# Side-chain replacements in a minibinder against a Kangiellaceae hydrolase

The starting design was a 63-residue minibinder that laid a helix, a loop and a strand against an alpha/beta fold family hydrolase from Kangiellaceae. All structures and binding effects described here were predicted by computation, not measured.

Target sequence: MTDIVKPLVIFSHGKVSGPKGSRIQALSKIAERMGFEVESLDYRRLPTNERVVKLNNHLANLQRPYILVGTSMGGYVSAVAGIENHPLGMFLISPAIYLDGYAEAELENVKCPVTIVHGWKDDIVPVTNVIKFAQAAGANLHIFDGGHRLREKLSETESCFEQFLRQCFIESSIDMPLKDAVNQ

Starting binder sequence: MSKKLKKILELLNDKGEPTDKPFQITFEEDGEEITLFVFEFKMDNGKLVIYYSVERKKLKKKK

The binder's first strand paired with the target through backbone hydrogen bonds from Q24 and T26 to target A139, L141 and I143. Along its first helix, K4 and I8 rested on target W120, L11 on T128, and L12 on I131. Each variant was built on and compared with the template, the best design up to that point.

## 1. K4E

The replacement K4E was computed to be unfavorable. Glutamate still lay against target W120, as lysine had, so lost packing did not explain the result. The charge reversal may have been poorly suited to this part of the target.

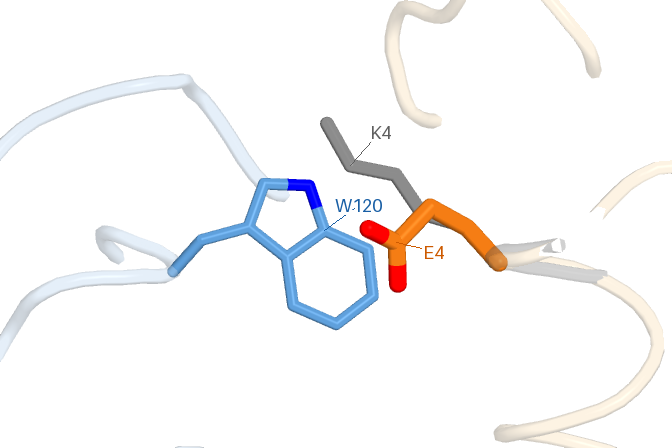
K4E beside target W120, with the old binder laid onto the new pose, the old side chain in gray, the new one in orange and the target residue in blue. In every panel, a dashed line is a polar contact in that particular model; a bond that most other predictions lack is treated as absent in the text.

## 2. K4M and I25H

Together, K4M and I25H were computed to be strongly unfavorable, and the binder could not be placed reliably. In the template, K4 touched target W120, while I25 sat against I131, L141 and I143. A polar histidine plausibly suited that hydrophobic patch badly, but neither replacement could be blamed alone.

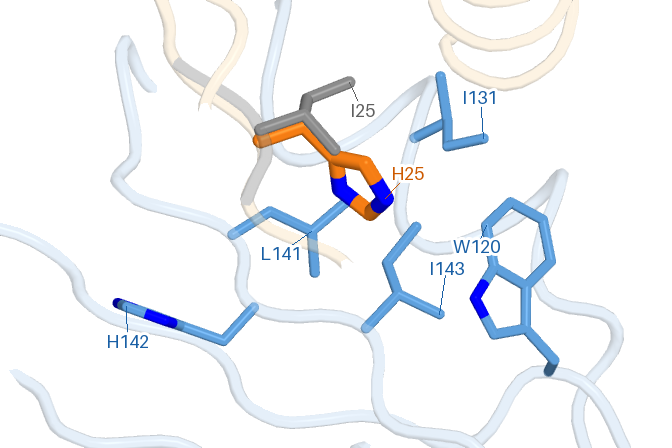
I25H laid onto the earlier pose, with target W120, I131, L141, H142 and I143.

## 3. K4S

K4S was computed to be strongly unfavorable. Where lysine had reached target W120, serine left no dependable binding arrangement to inspect. Its short side chain and low helix propensity may both have contributed.

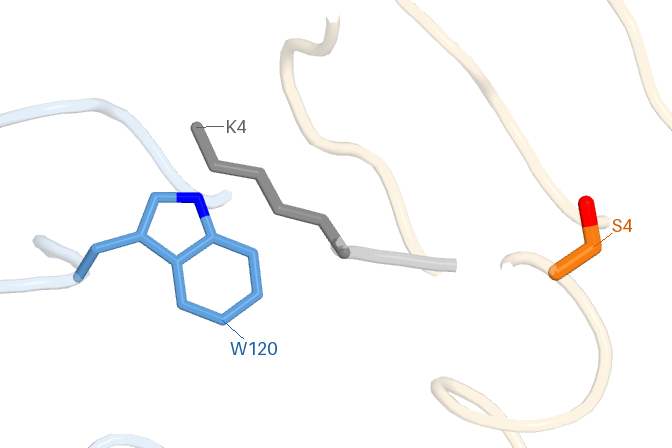
K4S laid onto the earlier pose, with target W120.

## 4. L11I

L11I was computed to be favorable, and this variant became the template. Leucine had touched target T128, whereas isoleucine reached both T128 and I131. Branching closer to the backbone apparently fitted the target helix better without adding bulk.

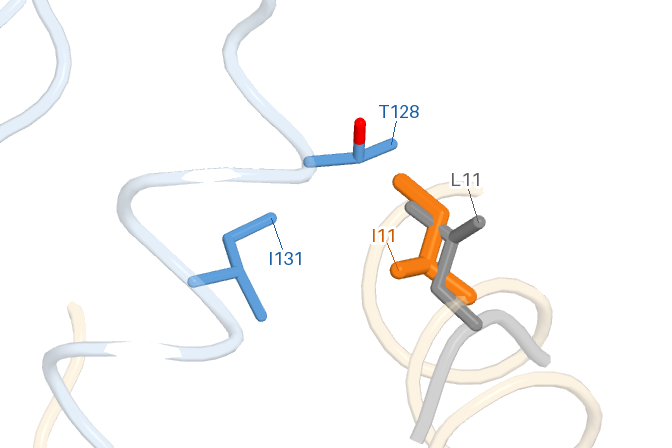
L11I with target T128 and I131.

## 5. L12F

The effect of L12F was computed to be strongly unfavorable. Leucine had nestled against target I131, but the variant had no clearly predicted placement. A rigid aromatic ring was probably too large for the space between the helices.

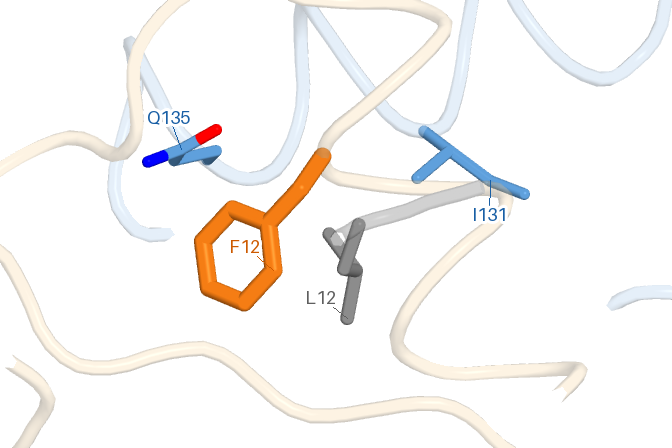
L12F laid onto the earlier pose, with target I131 and Q135.

## 6. K4A

K4A was computed to be unfavorable. In the current template, K4 both lay on target W120 and formed a salt bridge with target D145, and alanine kept only the W120 contact. A preference for a long, positive side chain would fit every replacement tried here. Binder E28 also ceased to approach the like-charged target E156, which evidently did not compensate.

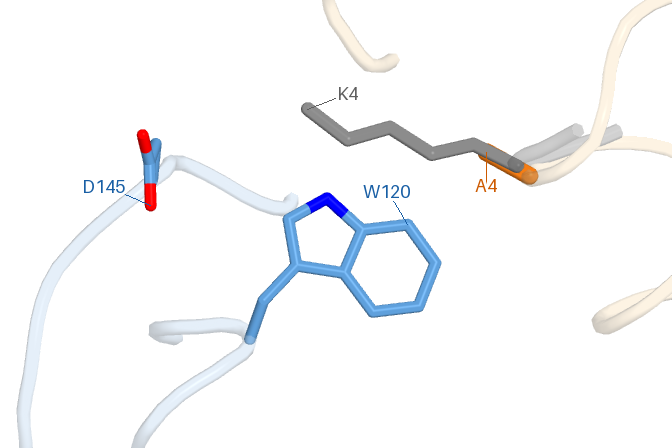
K4A with target W120 and D145.

## 7. F41I

In the binder's second strand, F41I was computed to be favorable and was carried forward. Phenylalanine had leaned on target Q135, which isoleucine only grazed, and binder K21 lost a hydrogen bond to the backbone of target A136. These reduced contacts did not explain the gain.

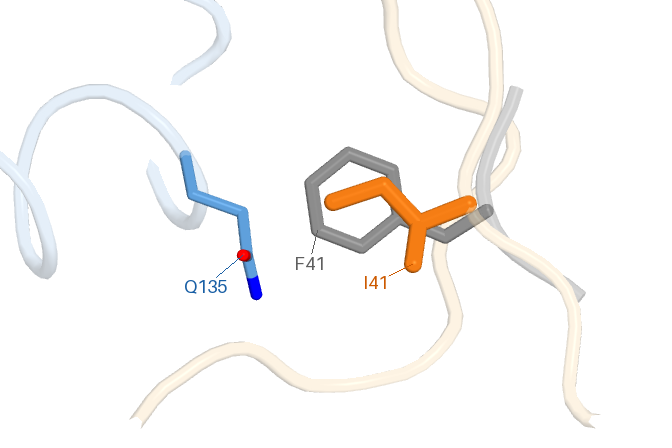
F41I with target Q135, the old binder laid onto the new pose.

## 8. K15L and F39H

The pair K15L and F39H was computed to be favorable, and both entered the template. K15 had scarcely reached target T128, whereas L15 settled against target K132. Leucine can cover the hydrocarbon stem of a lysine without bringing a second positive charge.

Position 39 made no lasting target contact before or after, while binder E28 gained a salt bridge with target K153. The contacts pointed toward L15, but no variant separated the two replacements.

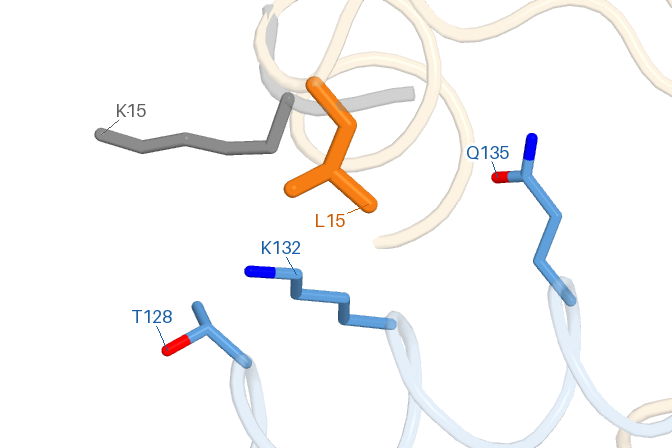
K15L with target T128, K132 and Q135.

## 9. P22A

The loop replacement P22A was computed to be neutral, so the template stood. Proline and alanine both merely brushed target G138, and binder K21 lost its contact with target A137 at no evident cost.

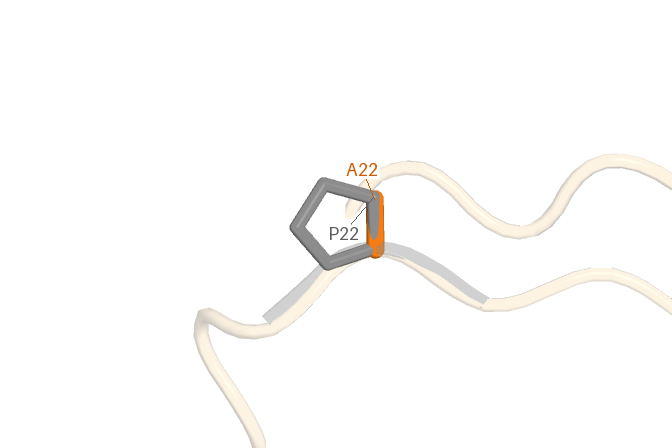
P22A, with no target residue near enough to be drawn.

## 10. L12M and E28Y

Combining L12M with E28Y was computed to make little difference, and neither was kept. Methionine only skimmed target I131 and Q135, loosening leucine's contact with I131. Tyrosine met target F144, giving up the salt bridge to K153 but also removing a negative charge near D145 and E156. Binder F27 lost contact with target W120. Gains and losses may have canceled.

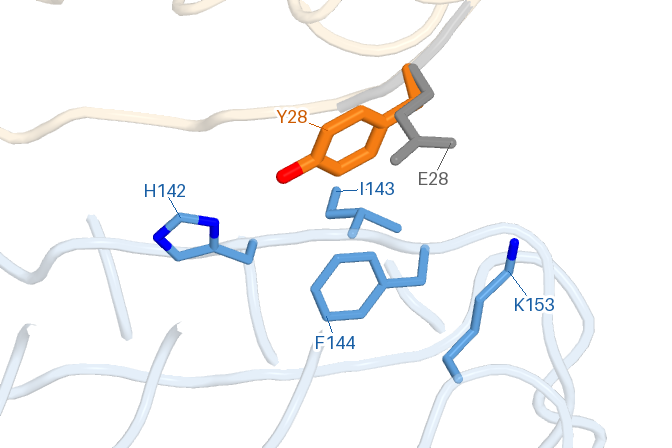
E28Y with target H142, I143, F144 and K153.

## 11. Q24H

Q24H was computed to be neutral and was not retained. Histidine lost glutamine's hydrogen bond and packing with target N140 but preserved the backbone bonds to A139 and L141. The main chain therefore seemed to matter more than the side chain here.

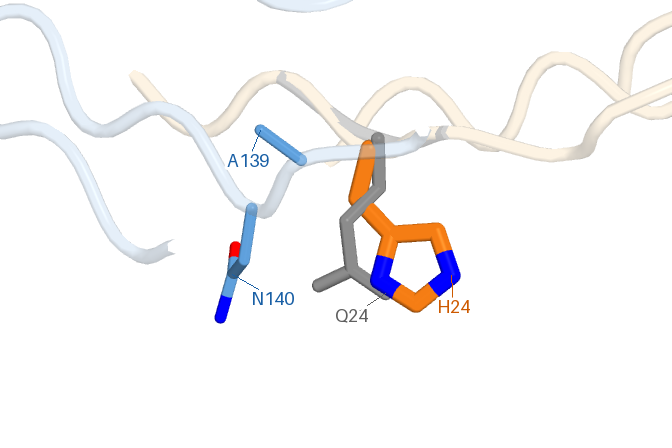
Q24H with target A139 and N140.

## 12. F23I

The variant carrying F23I was computed to be unfavorable. Phenylalanine had spanned target A134, Q135 and G138, but isoleucine no longer reached G138. Binder K21 and I25 also lost their respective contacts with target A137 and I131, although binder L12 gained one with Q135. A broad ring probably covered the shallow surface at the glycine better than a branched side chain could.

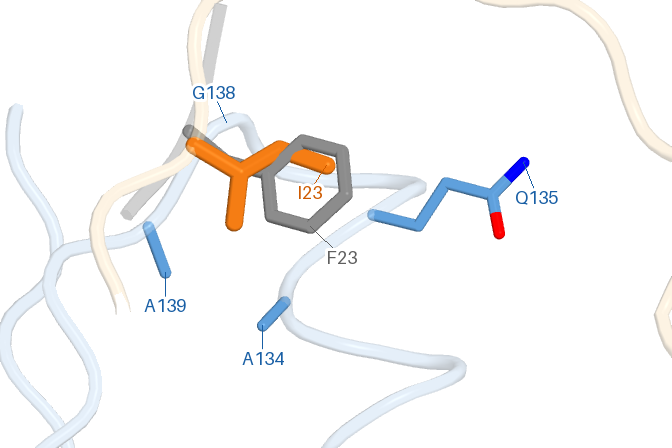
F23I with target A134, Q135, G138 and A139.

## 13. I25V

I25V was computed to be neutral, leaving isoleucine in the template. Valine, one carbon smaller, stayed against target L141 and I143 but fell short of I131. Hydrophobic contact with the target strand was apparently sufficient.

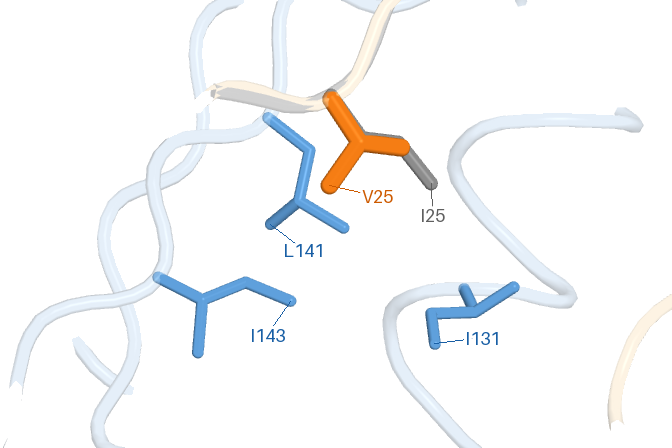
I25V with target I131, L141 and I143.

## 14. T26I

For T26I, the computed effect was negligible, and threonine stayed. Both residues lay against target H142 and made backbone bonds to L141 and I143, consistent with their shared beta-branched shape, which suits strands. Binder E28 lost both its salt bridge with target K153 and its potentially repulsive approach to E156.

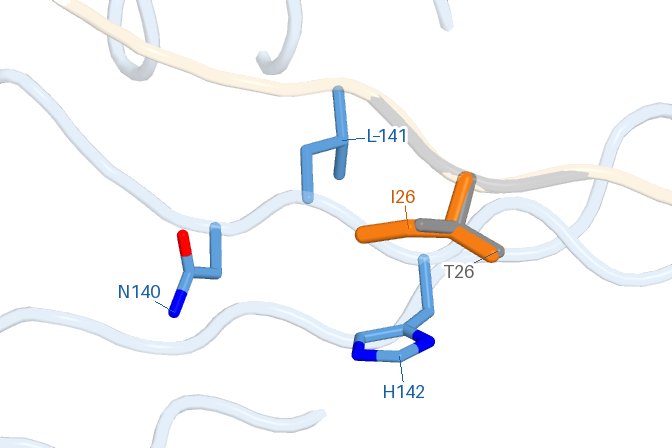
T26I with target N140, L141 and H142.

## 15. P22S

P22S was computed to be neutral and was set aside. Serine, like proline, hardly met target G138, and binder K21 again lost contact with target A137. Together with P22A, this suggested that the loop did not depend on proline's rigidity.

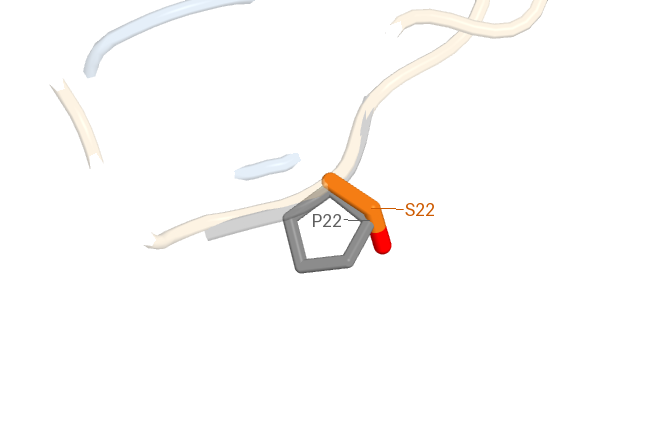
P22S, with no target residue near enough to be drawn.

## 16. E17N

E17N was computed to be neither favorable nor unfavorable, so the template was unchanged. The backbone hydrogen bond to target Q135 persisted with asparagine, which suggested that the charge at this loop position contributed little.

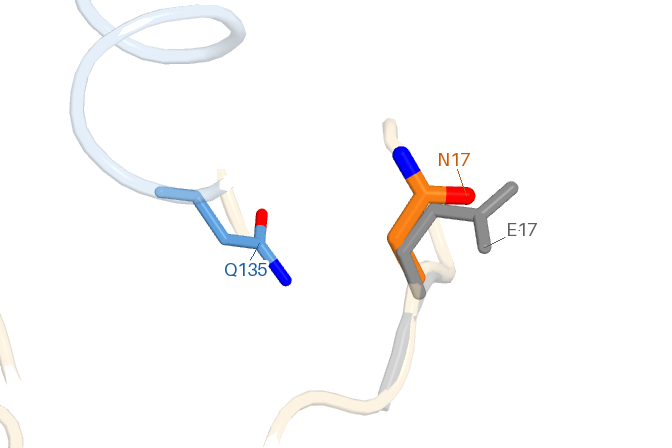
E17N with target Q135.

## The final design and what the target favored

The best design was variant 8, which carried L11I, K15L, F39H and F41I. Relative to the start, this combination was computed to be strongly favorable, and its interface was predicted with confidence.

Final binder sequence: MSKKLKKILEILNDLGEPTDKPFQITFEEDGEEITLFVHEIKMDNGKLVIYYSVERKKLKKKK

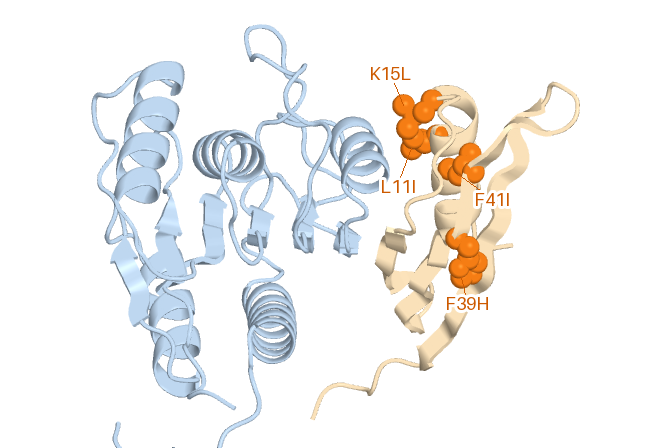
The whole final complex, with the target in pale blue, the binder in pale orange and side chains that differ from the start as orange spheres.

The predictions favored a binder strand paired with target A139, L141 and I143 through the backbone of positions 24 and 26, where the side chains had some freedom. Alongside, they preferred an aromatic ring at binder position 23 over target A134, Q135 and G138, and accepted isoleucine or valine at 25 against L141 and I143.

On the binder helix, the predictions favored lysine at 4 beside target W120 and D145, isoleucine at 11 against T128 and I131, and a nonaromatic hydrophobic residue at 12. Leucine at 15 and histidine at 39 were supported only as a pair, and isoleucine at 41 was preferred without a clear contact explanation. Loop positions 17 and 22 tolerated the replacements tried.

For predicted binding, the choices to avoid were an acidic or short residue at binder position 4, phenylalanine at 12, loss of the ring at 23 and, less certainly, a polar residue at 25.